A helical minibinder against a Lactobacillus UPF0109 protein

The binder covers a largely helical surface on the UPF0109 protein of an unclassified Lactobacillus, where exposed nonpolar side chains lie among polar and charged ones. It is a 94-residue minibinder that meets this surface mainly with its first two helices. Structures and outcomes alike are computed, and none has been confirmed by experiment.

Target sequence: MNDDLNKMVRTLIAPLVAYEDKLDIEIDDQPDVIQFIIHSAPSDVGRLIGRNGSVAENIQQIIRAFGHLGLKKVQVSVIGNND

Starting binder sequence: MLRKVRRLKALVEEQFSAIEKKKITDQDGYNVLASKGNILFLTLARASGEAAEIAKNLIRQAIAVAKRAAANTGDPKVKKQLEDLVKDVKRRLN

Predicted complex (target, then binder):
């Protein structure tokens, strides 16, 4: 269920990042909203957000189409973690 | 890079098949094709060798899927969106 969505998102974005080993997708699944929090190396954040949020929006559209989410809203955010 | 692009290829082909089989709405089919097109161009920009060839071939497949979706939709708004997408993706690929 959410493991399938986690794998889908990871597969989709892994080619876009320099540091795949720093990539971690946290899913916060609530009744009305499912939130995907993408943790990455700070240097990869811009690539995962895209100009004007376009890449984050692309990810949202794909999740909505294939996630079997009914009326649930999808949100995607990207956080750079300094480790 | 090649390993990540091969995994992406398998996902993309599965999702293209779902669009062709109408397993998602026509509007979602367009939204996915537009979104994957953008992601595939970003992947191509980072790829070389065999990985770049795979990304290019997936973009060509997206064009073909979008053309067939445009021909097979009964929604004139989605048809226009798909036709415009095909023109845009072809231009960007060249």
């Amino acid at each position: 269920m959410n493991d399938d969505l986690n794998k889908m998102v990871r597969t989709l974005i892994a080619p876009l990042v320099a540091y795949e080993d720093k990539l971690d997708i946290e899913i916060d699944d609530q009744p009305d909203v499912i939130q995907f929090i993408i943790h990455s190396a700070p240097s990869d954040v811009g690539r995962l957000i895209g100009r004007n949020g376009s890449v984050a929006e692309n990810i949202q559209q794909i999740i909505r189409a294939f996630g079997h989410l009914g009326l649930k809203k999808v949100q995607v955010s990207v956080i750079g973690n300094n480790d | 890079m090649l390993r990540k692009v091969r995994r992406l290829k398998a996902l993309v082909e599965e999702q293209f098949s779902a669009i062709e089989k109408k397993k998602i709405t026509d509007q979602d089919g367009y939204n996915v094709l537009a979104s994957k097109g953008n992601i595939l161009f970003l992947t191509l920009a980072r790829a070389s060798g065999e990985a770049a060839e795979i990304a290019k071939n997936l973009i060509r497949q997206a064009i073909a899927v979008a053309k067939r979706a445009a021909a097979n939709t009964g929604d004139p708004k989605v048809k226009k969106q798909l036709e415009d997408l095909v023109k845009d993706v072809k231009r960007r690929l060249n």

In the starting model, binder helix 1 runs from target E20 and P15, past L12 and M8, to F66. Helix 2 returns from target A65, past I62 and N58, to L16 and R47. Each swap below is made in the binder, and each variant is compared with the baseline, the best design up to that point.

As a result of V32L and N38H together, much of the predicted affinity is lost. In the baseline, both positions are on helix 2, where V32 rests against target F66 and N38 hydrogen-bonds to target N58. The larger leucine may crowd F66, and the histidine ring may not reproduce the amide's bonding geometry. The variant cannot be placed reliably on the target, and the two effects cannot be separated.

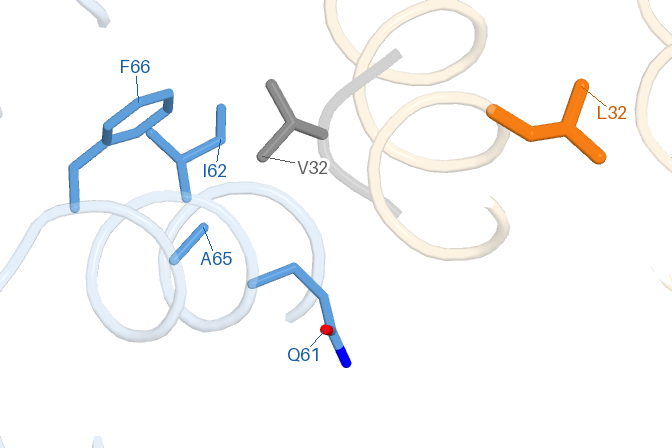
V32L overlaid on the baseline pose near target Q61, I62, A65 and F66, with the old side chain gray, the new one orange and target residues blue. Each close-up shows one of several predicted models, with close polar atoms joined by dashes; the text counts only contacts that most of the models share.

The L8Y and I24A variant is predicted to bind far more weakly than the baseline. Binder L8, on helix 1, lies against target L12 and P15, while I24, in the following loop, covers target A65 and F66. No dependable pose emerges. Tyrosine could overfill one nonpolar site and alanine underfill the other, and either might be responsible.

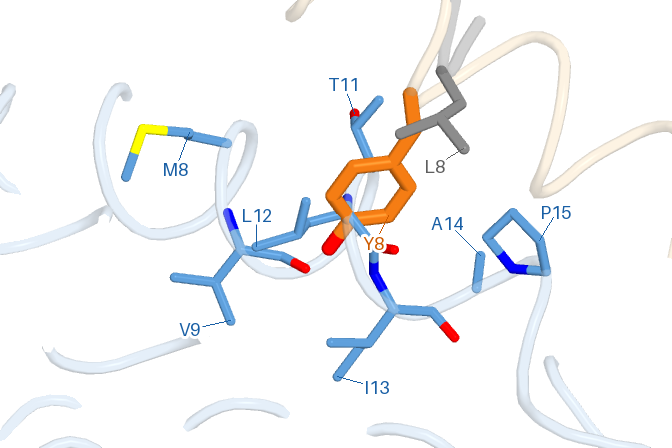
L8Y overlaid on the baseline pose near target M8, T11, L12 and P15.

With K4L, the binder is expected to hold the target far less firmly. K4, early in helix 1, hydrogen-bonds to the backbone of target A14 and V17 and lies along P15 and the acidic E20. Leucine offers nonpolar surface but no amino group for those bonds, which may explain why the model finds no convincing placement.

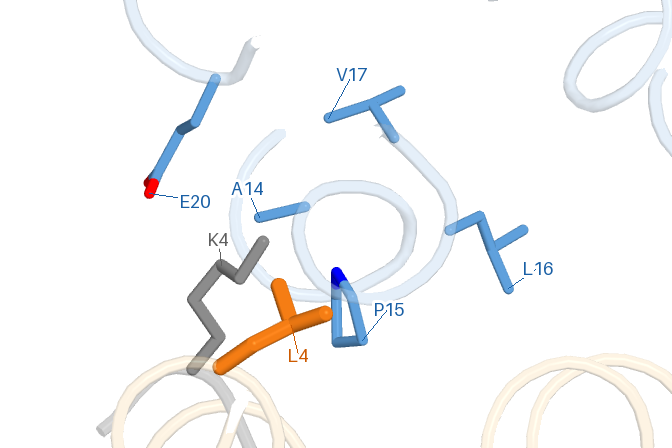
K4L overlaid on the baseline pose near target A14, P15, V17 and E20.

The K4E form also grips the target far less tightly in the prediction, and its pose is uncertain. Glutamate is polar, but it cannot donate hydrogen bonds to backbone carbonyls, and it would bring a negative charge close to target E20.

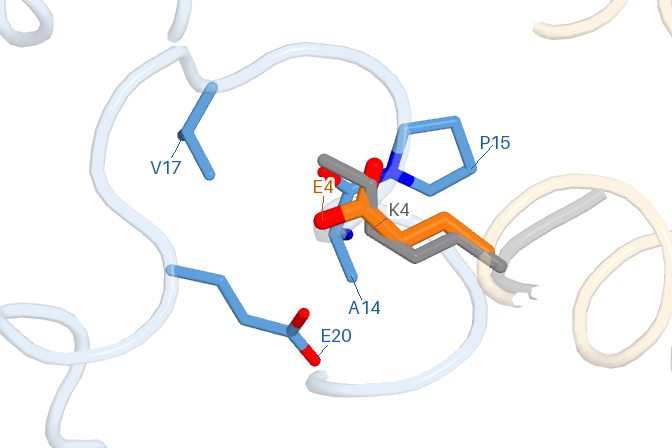
K4E overlaid on the baseline pose near target A14, P15, V17 and E20.

K4I likewise causes a large loss of computed affinity and leaves the complex poorly defined. Isoleucine is uncharged, like leucine, so repulsion from target E20 cannot account for all three results. The likelier common cause is the removal of a long, positively charged hydrogen-bond donor.

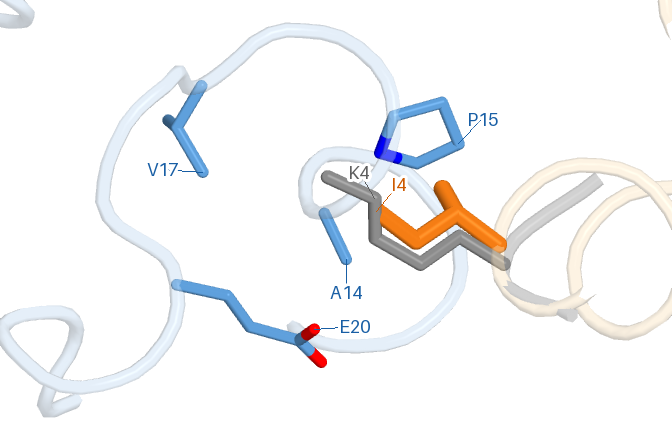
K4I overlaid on the baseline pose near target A14, P15, V17 and E20.

Against the baseline, A18V with K36N gives stronger predicted binding. On helix 1, V18 contacts target F66 as the alanine does. On helix 2, N36 only grazes target L12 and I62, like the lysine it replaces. Elsewhere, binder S35 gains a hydrogen bond to target N58, while K4 loses its bond to V17 and I24 loses contact with A65 and F66. Extra carbon beside F66 or the removal of a charge near nonpolar residues could help, but the contacts do not single out either. Both swaps enter the baseline.

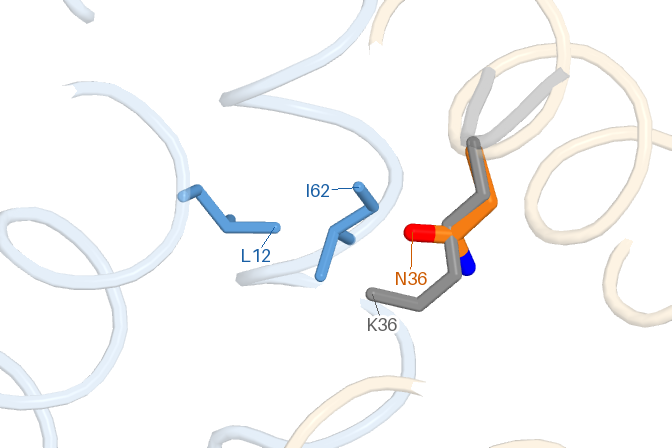
K36N near target L12 and I62.

With R7M and Q15M, both on helix 1, the binder is modelled to hold the target about as firmly. Binder R7 only brushes target T11 and E20, and M7 brushes T11 alone. M15 keeps the glutamine's contact with target F66 and also reaches I62. Methionine is chemically suited to these nonpolar neighbors, but the pair brings no net benefit and is not kept.

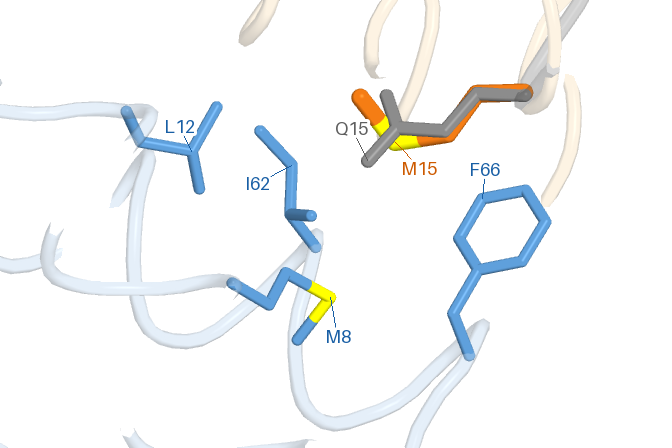
Q15M near target M8, L12, I62 and F66.

The L11Y form is predicted to grip the target less tightly. Binder L11, in the middle of helix 1, sits against target M8, T11 and L12. Tyrosine retains M8 and L12 but loses T11, suggesting that a flat ring with a polar tip fits this patch less well than a branched aliphatic chain. Leucine stays.

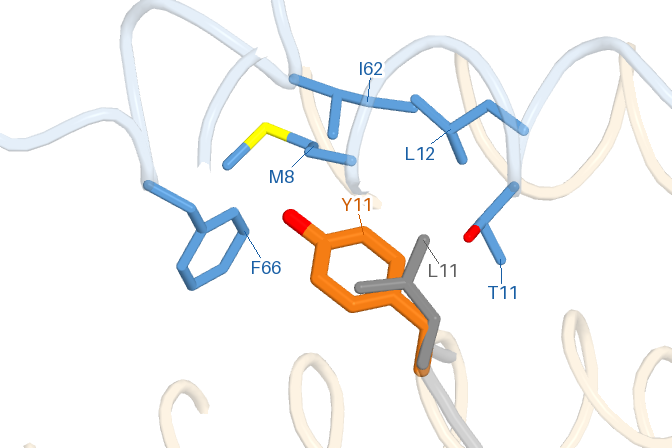
L11Y near target M8, T11, L12, I62 and F66.

As a result of S35E, modelled affinity falls sharply. Binder S35, on helix 2, hydrogen-bonds to target N58 and contacts both N58 and I62. Glutamate preserves these interactions and adds target Q61, but binder N31 no longer lies against Q61, and binder N38 loses both its bond and its contact with N58. The longer, charged side chain appears to gain its reach at its neighbors' expense, and the swap is dropped.

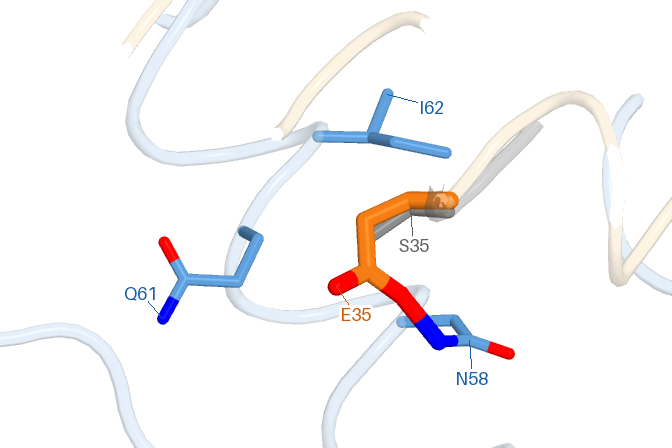
S35E near target N58, Q61 and I62.

Relative to the baseline, T25S is stronger in predicted binding. This loop position makes no consistent contact with the target as either threonine or serine. Nearby, however, binder I24 regains target A65 and F66, and binder D28 settles against A65, although the bond from S35 to target N58 disappears. Removing a methyl group may let the loop seat more closely, an indirect effect. T25S is carried forward.

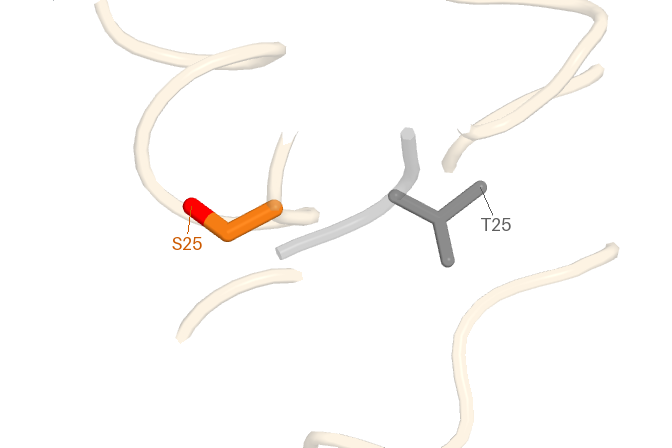
T25S with the previous binder overlaid on the new pose, and no target residue near enough to be drawn.

With T43R, the binder is computed to hold the target much less firmly. Position 43, on helix 2, contacts target P15 before and after the swap. Binder S35 recovers its bond to N58, but binder M1 loses P15 and binder R46 no longer lies against L16. A long arginine may crowd this corner, and it adds positive charge one turn from R46. Threonine is retained.

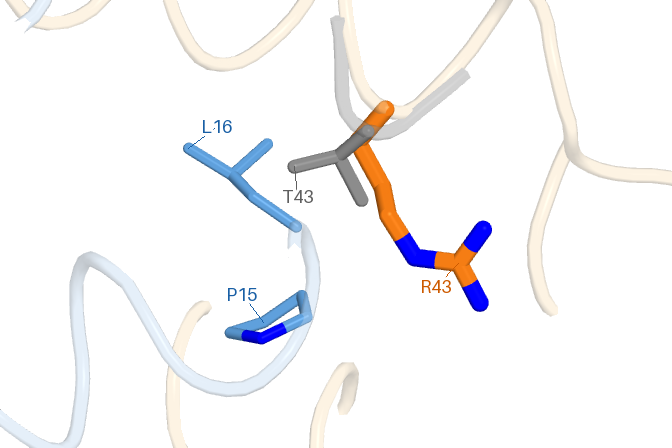
T43R near target P15 and L16.

The form carrying L8E and R46P is expected to grip far less tightly. L8E puts a charge where leucine meets nonpolar target L12 and P15. Binder R46, late in helix 2, hydrogen-bonds to the backbone of target P15 and L16 and lies against L16 and R47, despite the like charge of the latter. Proline cannot make those bonds and tends to break helices. Either swap could explain the result, and no reliable pose is available to distinguish them.

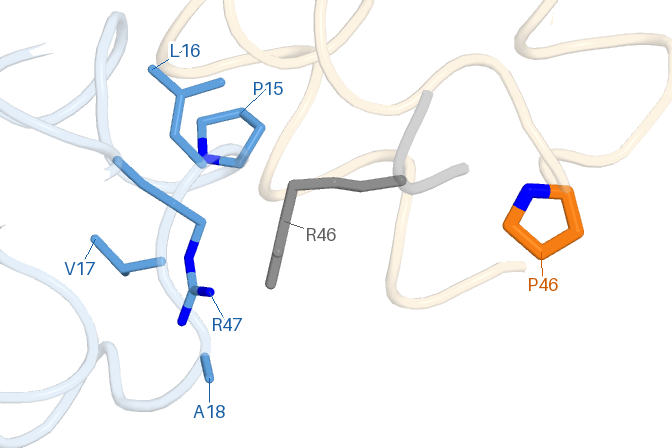
R46P overlaid on the baseline pose near target P15, L16, V17 and R47.

As a result of Q15M and A45G, predicted affinity is essentially neither gained nor lost. M15 again keeps target F66, this time adding M8, while binder I24 loses F66. Position 45, on helix 2, has no lasting target contact as alanine or glycine. Methionine at 15 thus widens its contacts in two pairings without improving either, and the baseline stands.

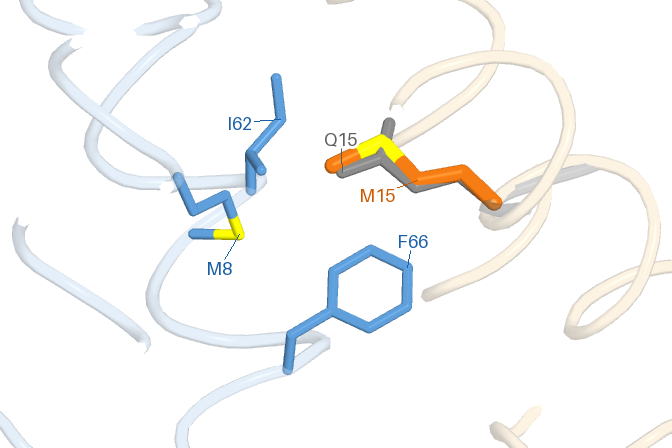
Q15M near target M8, I62 and F66.

R7Y and the baseline are roughly equivalent in predicted binding. Tyrosine skims target T11 and gives up the arginine's faint contact with E20. Position 7 seems too peripheral for its charge to matter much, and arginine remains.

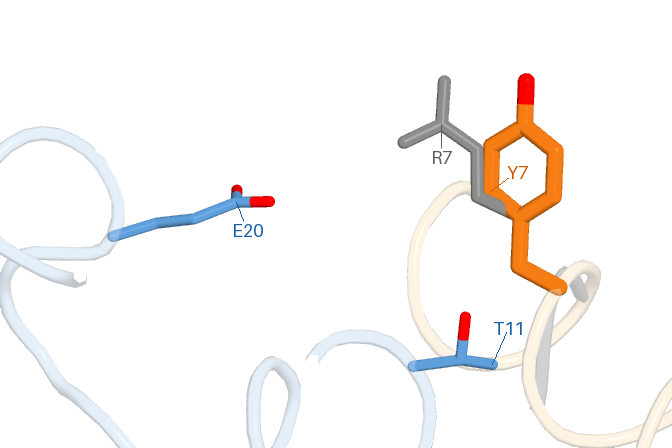
R7Y near target T11 and E20.

With V5I, the binder is expected to hold the target about as firmly. Binder V5, on helix 1, makes only glancing contact with target P15, and isoleucine makes no consistent contact. There is apparently little here to lose, and the swap is not adopted.

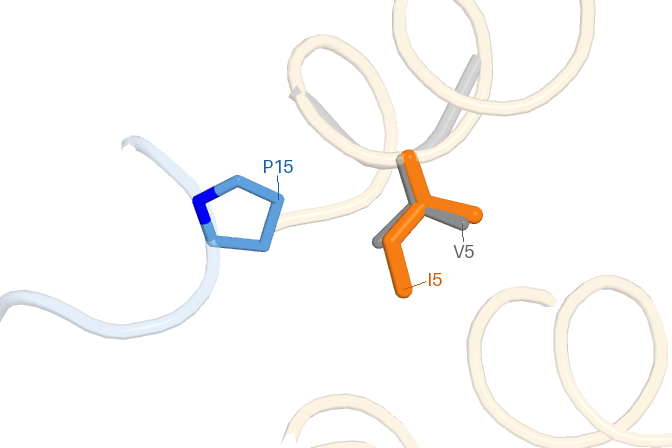
V5I near target P15.

The V18A form, which restores the starting residue, grips about as tightly in the model. Both side chains contact target F66. Valine's extra bulk therefore seems dispensable, pointing to K36N as the likelier source of the earlier paired gain, although this comparison is made with T25S present. The baseline keeps V18.

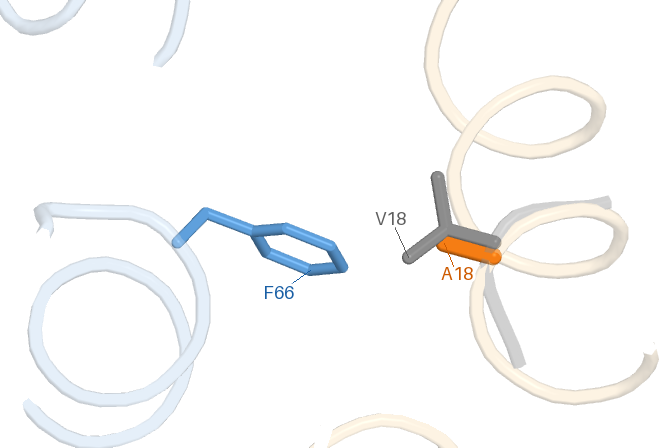
V18A near target F66.

As a result of V5Y, computed affinity is about unchanged. Tyrosine makes fuller contact with target P15 than valine does, but binder M1 loses P15, and K4 loses its bond to target A14 and its contact with E20. The new contact may simply offset those it displaces, and the swap is not kept.

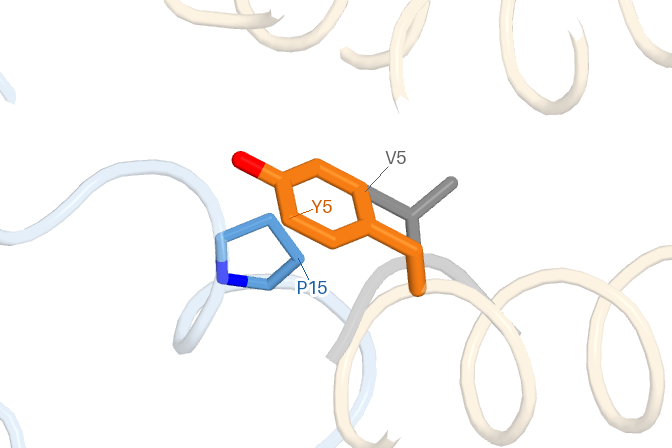
V5Y near target P15.

The best design overall carries A18V, T25S and K36N. It is predicted to bind more strongly than the starting binder, with a confidently modelled interface.

Final binder sequence: MLRKVRRLKALVEEQFSVIEKKKISDQDGYNVLASNGNILFLTLARASGEAAEIAKNLIRQAIAVAKRAAANTGDPKVKKQLEDLVKDVKRRLN

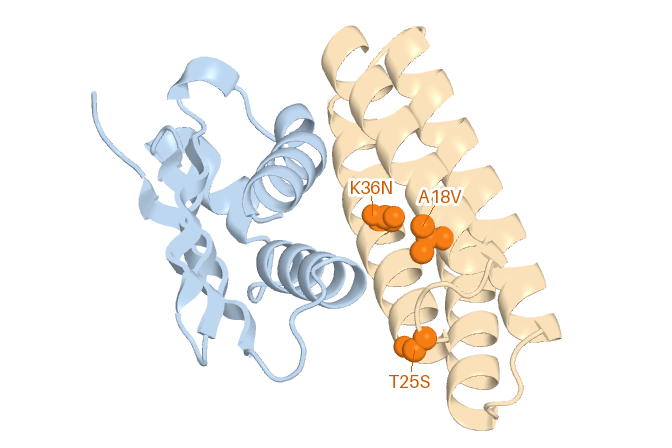
The final complex, with the target pale blue, the binder pale orange and the side chains that differ from the start as orange spheres.

For this target, the predictions favor lysine at binder position 4, donating hydrogen bonds to the backbone of target A14 and V17 beside E20. They favor leucine at 11 against target M8, T11 and L12, and small side chains at 35 and 43, facing target N58 and P15 respectively. The favored models also use aliphatic L8 on target L12 and P15, aliphatic I24 and V32 on F66, the amides of N31 and N38 on Q61 and N58, and R46 on the backbone of P15 and L16. Support for these is less direct, since they are changed only in pairs or not at all.

Away from the main contacts, the predictions favor serine at 25 and probably asparagine at 36, while positions 5, 7, 15, 18 and 45 tolerate the alternatives tried. They argue against nonpolar or acidic residues at 4, tyrosine at 11, and long charged side chains at 35 or 43, where they appear to disturb neighboring contacts.